# Mutating a minibinder against a chemosensory protein

The target is a chemosensory protein from Neoptera.

Target sequence: MKSLLILCLVIAAVWARPETYDTRYDDFDAETLVENVRLLKAYGHCFLGTGPCTPEGSDFKKTIPDALRTGCGKCTAKQRHLIRVVVQGFRSKTPDLWQQLVKKEDPNGQYKEIFTRFLNGSD

Starting minibinder: SRRERVRQTMRRLKKALQHAPSKEEGRRILAEAQRVLRENPGHVDEKSRKILTAMEQDVYLMQ

Backbone model:
């Protein structure tokens, strides 16, 4: 009985691993997106709630608060790459939109350190 | 090669779309990009398909 209980706890712990975000969009072409400044701005307005979203953009928008708070803690390797490319695009090509996004999602800078560490990571 | 010319044409149309003054002009440019890929079966690489997808999103989101 004790051995079965211990095995059940180990199995539950394995199955309780942090899940990743939906991988449906892992092959999204972030590089092509950021090459088009109008498209990048449109995605920025989607995330701000000041413009329409594609279906992909709506799904990405839903994950932004948790990804910010956790430093992309639930991201796959592909999703980490996508987010870094898009954020770099906002910061370099549309810095005013980037500042608005930060103000909307982290007005008090509470997650600045954890998210900056994620952005600067090599994985 | 034909594949390379298709890709270069798609890049040209992507640039033209970035400067389109209206959604109606954007739709015309997108339609041309779609025609280029449709008329060159077997000569469409992954980059050309990704360019078309981004152009479709761009036109969808235009005001």
């Amino acid at each position: 009985m004790k051995s079965l209980l211990i095995l059940c706890l180990v199995i539950a712990a394995v199955w309780a691993r942090p899940e990743t975000y939906d991988t449906r969009y892992d092959d999204f072409d972030a590089e092509t997106l950021v090459e088009n400044v109008r498209l990048l701005k449109a995605y920025g307005h989607c995330f701000l709630g000041t413009g329409p979203c594609t279906p992909e953009g709506s799904d990405f928008k839903k994950t932004i608060p948790d990804a910010l708070r956790t430093g992309c803690g639930k991201c796959t390797a592909k999703q980490r790459h996508l987010i870094r490319v898009v954020v770099q695009g906002f910061r370099s090509k549309t810095p005013d939109l980037w500042q608005q996004l930060v103000k909307k999602e982290d007005p008090n800078g509470q997650y600045k350190e954890i998210f900056t560490r994620f952005l600067n990571g090599s994985d | 090669s034909r594949r390379e010319r298709v890709r270069q044409t798609m890049r040209r149309l992507k640039k033209a779309l970035q400067h389109a003054p209206s959604k109606e002009e954007g739709r015309r440019i997108l339609a041309e990009a779609q025609r280029v890929l449709r008329e060159n079966p077997g000569h469409v690489d992954e980059k050309s398909r990704k360019i078309l997808t981004a152009m479709e999103q761009d036109v969808y989101l235009m005001q």

Every structure here is computed rather than measured, and every effect on binding is a judgement drawn from how a prediction model rates the interface.

## The binder's C-terminal end

One would expect the L61E mutant to bind the target more weakly than the starting design. Binder L61, near the end of helix 3, nestles against the target's A42, Y43, P52, C53 and T54, a largely nonpolar patch where a helix and a loop come together. With glutamate there, the model can no longer place the binder with confidence. The likely reason is that a carboxylate would have to shed water to enter this patch, with no positive charge in it to compensate. We keep L61.

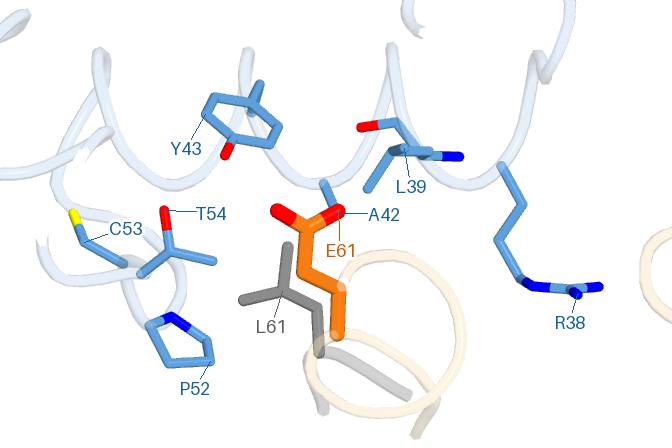
L61E laid onto the earlier design's pose, with the old side chain in gray, the new one in orange, and target residues including A42, Y43, P52, C53 and T54 in blue. Each close-up shows one of several predicted models, with close polar atoms joined by dashes; some don't hold up in repeat predictions, and the text doesn't count them.

If we introduce M62R, what the prediction shows is looser binding than for the starting design. Binder M62, in the tail just past helix 3, rests against the target's R38, and the mutant yields no dependable bound arrangement. That leaves no new contacts to inspect, but repulsion between the two arginines is a reasonable guess. M62 stays.

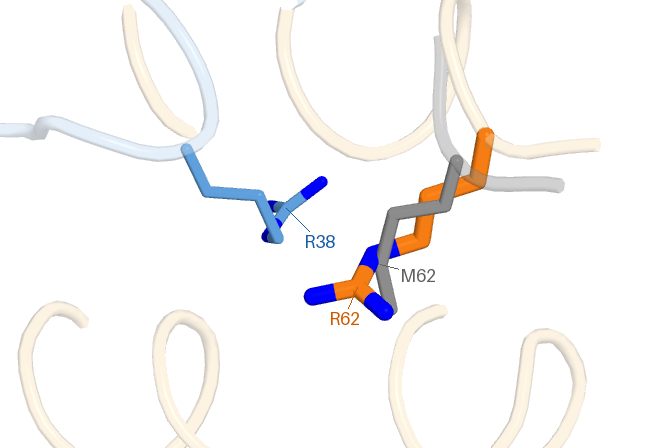
M62R beside the target's R38.

## Helix 1 and the target's T32 to R38 stretch

With K14F in place, predicted binding is far stronger than for the starting design. Binder K14 forms a salt bridge with the target's E35, whereas the phenylalanine lies against the target's T32 and N36. E35 still has a partner, because the binder's R11, a helical turn away, now pairs with it. So the interface seems to gain a broad packing surface without giving up an ion pair. K14F becomes the best design so far.

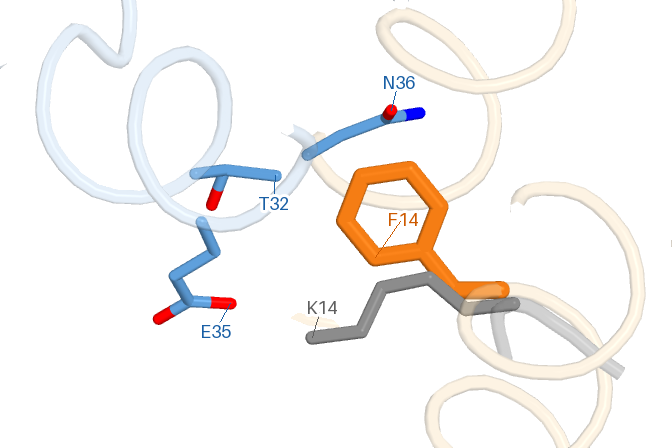
K14F with the target's T32, E35 and N36.

Of the two, the best design so far and its Q18E mutant, the better predicted binder is the mutant. Binder Q18 leans on the target's N36 and hydrogen bonds through its backbone to R38. Glutamate keeps both interactions and adds a hydrogen bond to the backbone of target V37, while binder D58 comes into contact with target L39. V37 lies at the start of a helix, where backbone NH groups are typically free, and a carboxylate is probably a better acceptor there than an amide. We carry Q18E forward with K14F.

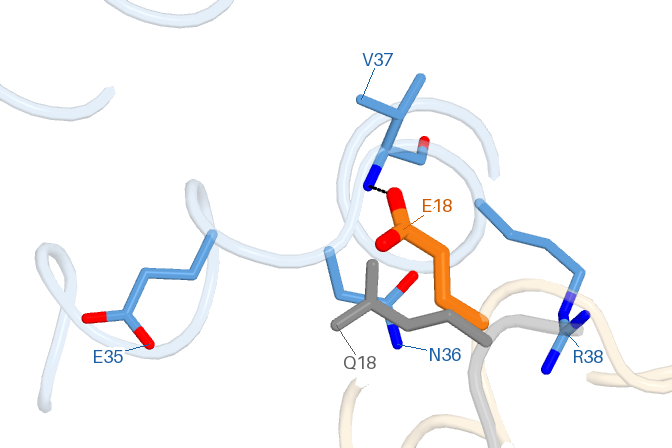
Q18E with the target's E35, N36, V37 and R38.

## Helix 3, facing the target's T54 and R38

One would expect the Y60F mutant to bind about as tightly as the best design so far. Binder Y60 sits against the target's T54, and phenylalanine does the same, which suggests that the hydroxyl contributes little. We keep the tyrosine.

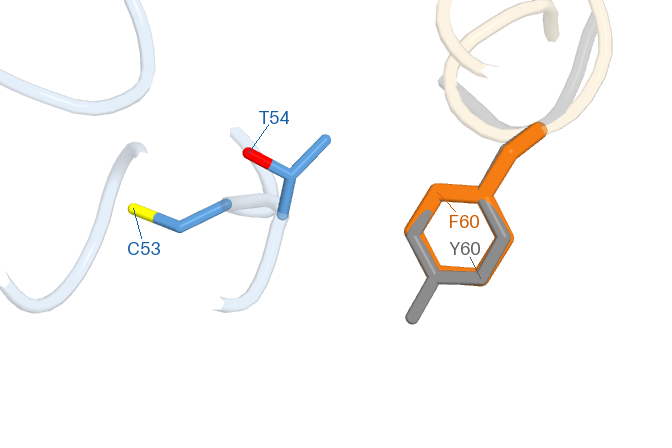
Y60F next to the target's C53 and T54.

If we introduce D58L, what we see in the model is tighter binding than for the best design so far. Binder D58 has a hydrogen bond to the target's N36, a salt bridge with R38 and a contact with L39. Leucine gives up the polar interactions and fits against R38 and L39. Helix 1 adjusts too: binder F14 now reaches target L39 and makes a backbone hydrogen bond to N36, while binder E18 settles against target V37 and loses its backbone hydrogen bond to R38.

My reading is that L39 and the aliphatic stem of R38 offer a fairly greasy surface, and covering it is worth more than polar bonds that must compete with water. D58L joins K14F and Q18E in the best design so far.

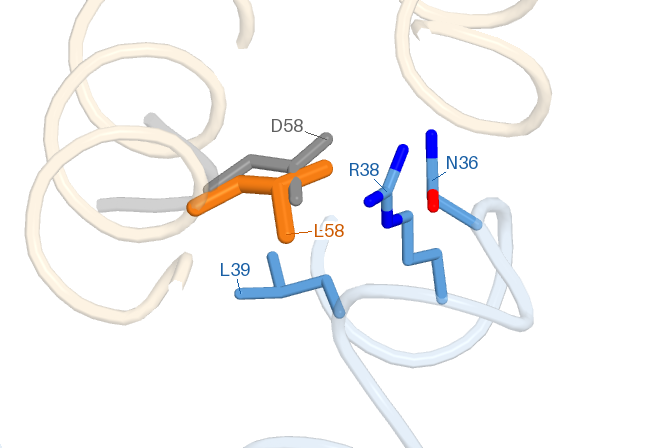
D58L with the target's N36, R38 and L39.

With Y60Q in place, computed binding is about the same as for the best design so far. Where the tyrosine rests on the target's T54, glutamine only grazes T54 and P55, and binder E18 loses its contact with target R38. Neither loss appears to matter much, so even the ring at position 60 looks dispensable. Y60 stays.

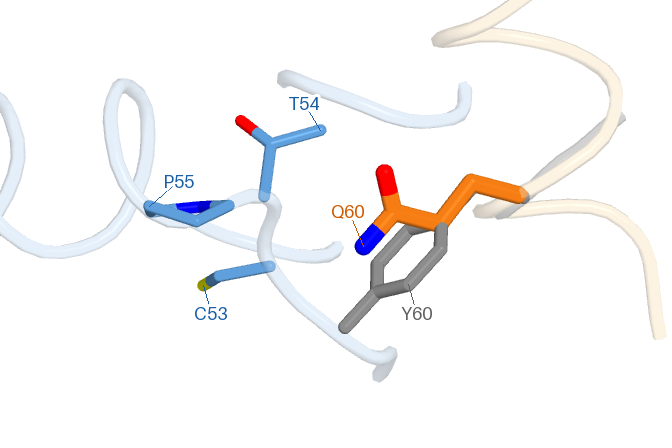
Y60Q near the target's C53, T54 and P55.

## Contact and non-contact positions on helices 1 and 3

Between the best design so far and its F14Q mutant, the better predicted binder is the one with phenylalanine. Binder F14 covers the target's T32, N36 and L39, while glutamine merely brushes T32 and N36 and lacks the backbone hydrogen bond to N36. Binder E18 regains its backbone bond to target R38 but no longer rests on V37, and binder M62 comes away from R38. A smaller, polar side chain apparently cannot fill the ring's place. We keep F14.

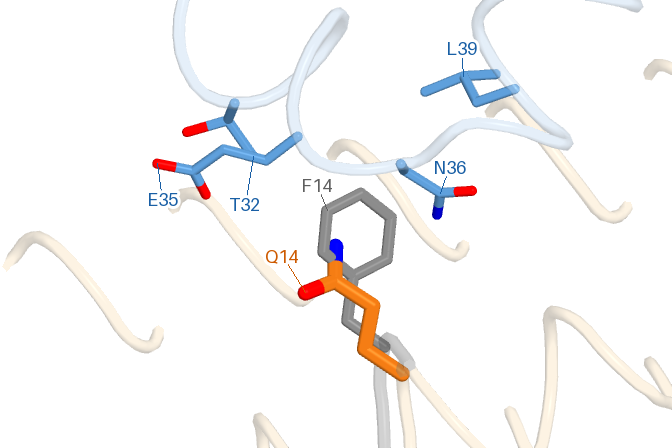
F14Q with the target's T32, E35, N36 and L39.

One would expect the S48A mutant to hold the target about as tightly as the best design so far. At this helix 3 position neither serine nor alanine makes a consistent contact with the target, so the interface has little to gain or lose. The mutation is not kept.

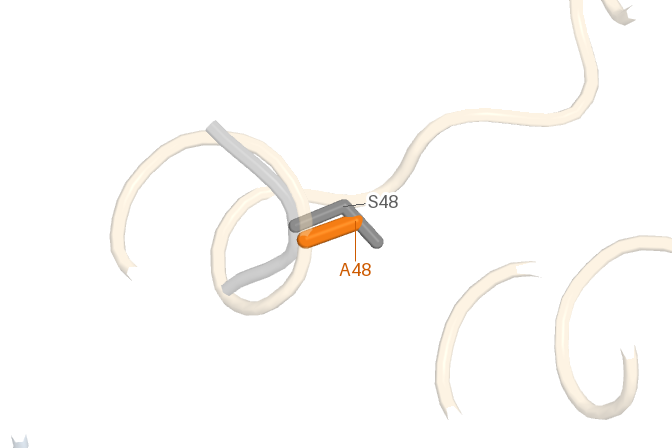
S48A on the binder, with no target residue close enough to be drawn.

If we introduce Y60L, predicted binding holds steady relative to the best design so far. Leucine only skims the target's T54, which the tyrosine lies against. An aliphatic side chain thus does no better here than an aromatic or a polar one, and we keep Y60.

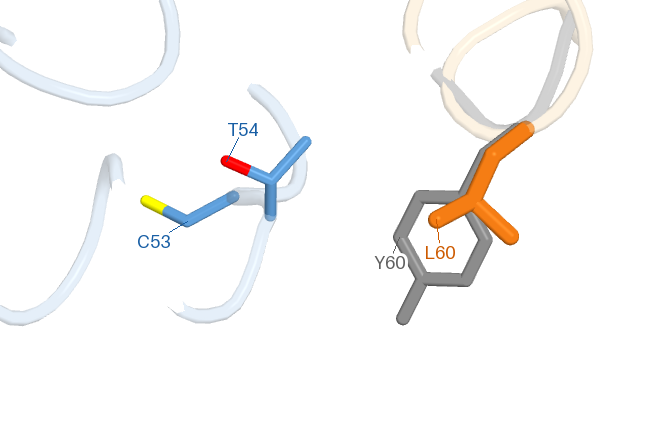
Y60L beside the target's C53 and T54.

With F14M in place, modelled binding is weaker than for the best design so far. Methionine retains the contact and the backbone hydrogen bond with the target's N36, but lets go of T32 and L39. Binder E18 also loses both its packing and its hydrogen bond with target V37, though it recovers the backbone bond to R38. Being hydrophobic seems not to be enough at position 14, and the ring's breadth and rigidity probably count as well. F14 stays.

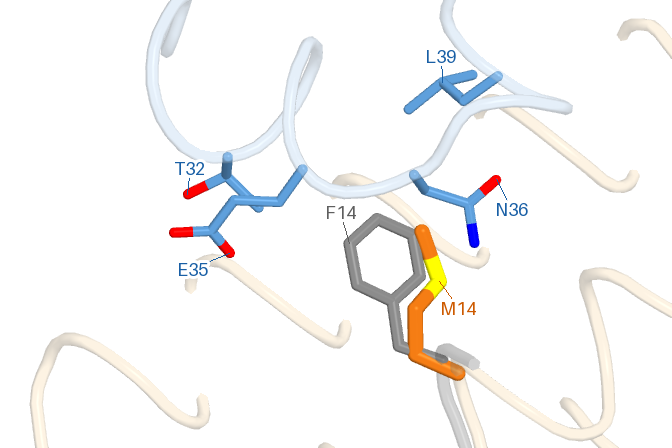
F14M among the target's T32, E35, N36 and L39.

Of the best design so far and its Y60H mutant, neither is predicted to be the better binder. The smaller histidine ring makes only glancing contact with the target's T54, and binder E18 slips off target R38. As with Y60Q, those contacts seem to carry little weight, and the tyrosine stays.

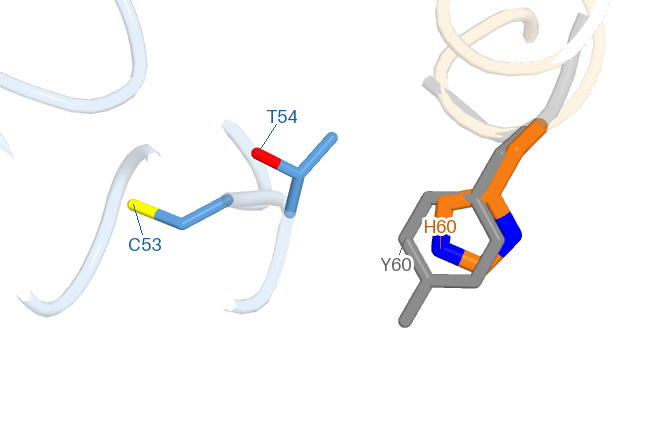
Y60H near the target's C53 and T54.

## Along helix 1

One would expect the R2Q mutant to bind much as the best design so far does. Position 2 is at the binder's N-terminal end, and neither arginine nor glutamine has a lasting contact with the target. Removing this charge has no evident effect, and we keep R2.

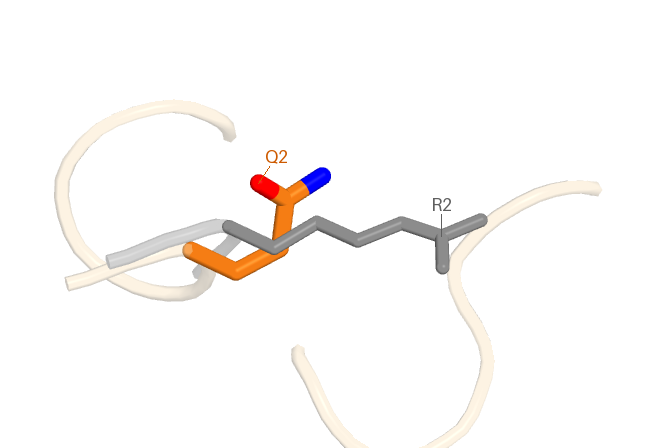
R2Q on the binder, with no target residue near enough to show.

If we introduce H19Q, computed binding stays level with the best design so far. Binder H19, at the end of helix 1, only brushes the target's R38, and glutamine engages it no further. H19 stays.

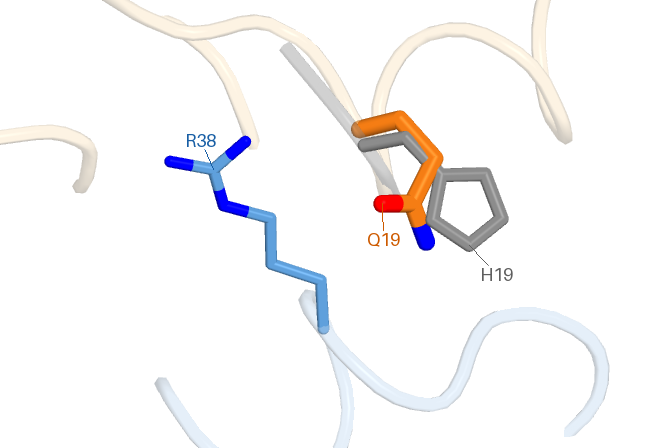
H19Q near the target's R38.

With F14R in place, binding is predicted to be weaker than for the best design so far. Arginine trades the ring's contacts with the target's T32, N36 and L39 for a salt bridge with E35, much like the original lysine. Meanwhile binder R11 loses its own bridge to E35, and binder K47 its hydrogen bond to T32. Binder E18 again exchanges its packing with target V37 for the backbone bond to R38. The new ion pair appears simply to replace an existing one, leaving nothing to pay for the lost packing. We keep F14.

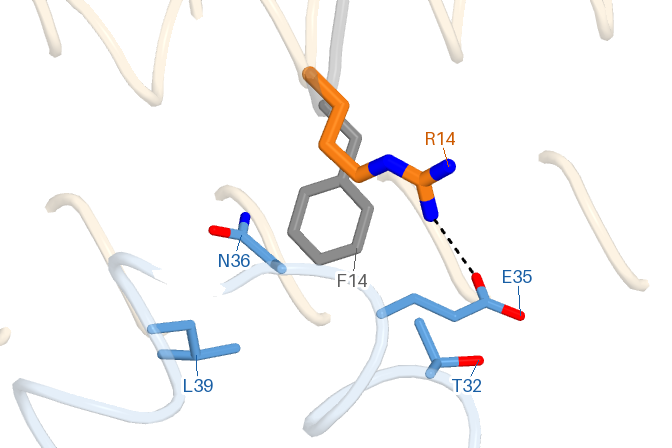
F14R with the target's T32, E35, N36 and L39.

Between the best design so far and its H19E mutant, the prediction favors neither. Glutamate, like histidine, hardly meets the target's R38, and no salt bridge forms despite the opposite charges. A complementary charge nearby seems to do little without a well-formed contact. The mutation is not kept.

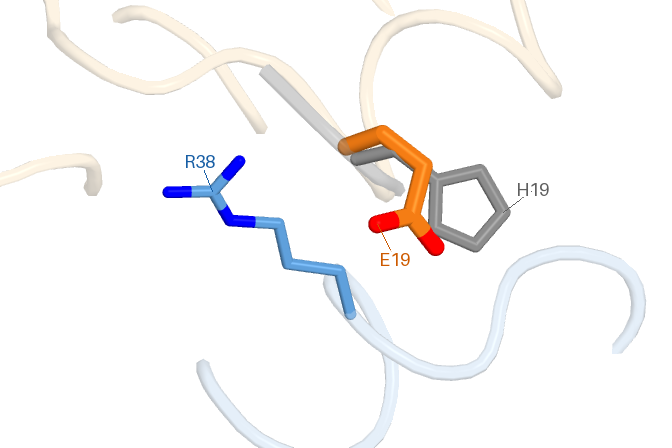
H19E near the target's R38.

## The whole interface

The best design overall is K14F + Q18E + D58L. It is predicted to bind far better than the starting design, and its interface is modelled with confidence.

Final sequence: SRRERVRQTMRRLFKALEHAPSKEEGRRILAEAQRVLRENPGHVDEKSRKILTAMEQLVYLMQ

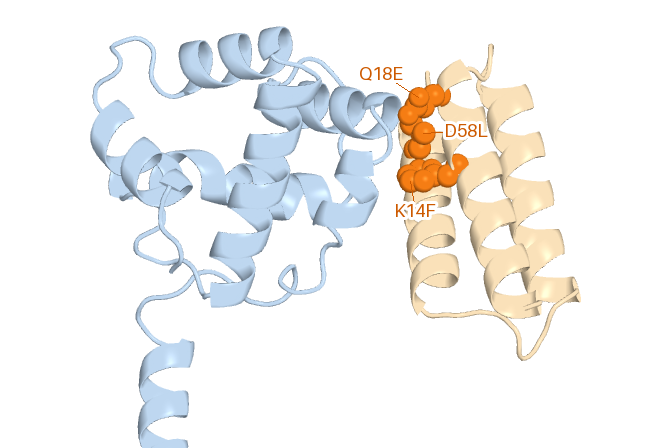
The whole final complex, with the target in pale blue, the binder in pale orange, and the side chains of K14F + Q18E + D58L as orange spheres.

The predictions favor a binder that covers the target's nonpolar surfaces from positions 14, 58 and 61. At binder position 14 they prefer a broad aromatic ring across the target's T32, N36 and L39, with phenylalanine ahead of lysine, glutamine, methionine and arginine. At 58 they prefer leucine to aspartate against the target's R38 and L39, even at the price of a salt bridge. At 61 they prefer leucine to glutamate in the patch formed by the target's A42, Y43 and P52 to T54.

Among the polar contacts, they favor glutamate at binder position 18, where it can accept a hydrogen bond from the backbone of target V37. The target's E35 can be left to binder R11 and K47, which both pair with it in the final model. That model also has binder Q57 hydrogen bonded to target Y43, and backbone hydrogen bonds from binder L17 and A20 to target R38, though no mutant tests any of these supporting positions directly.

What the predictions argue against is a negative charge at binder position 61, arginine in place of M62 beside the target's R38, and trading the ring at 14 for a flexible side chain. Binder positions 2, 19, 48 and 60 accept every substitution tried with little change in predicted binding, so they are the natural places to start when tuning other properties.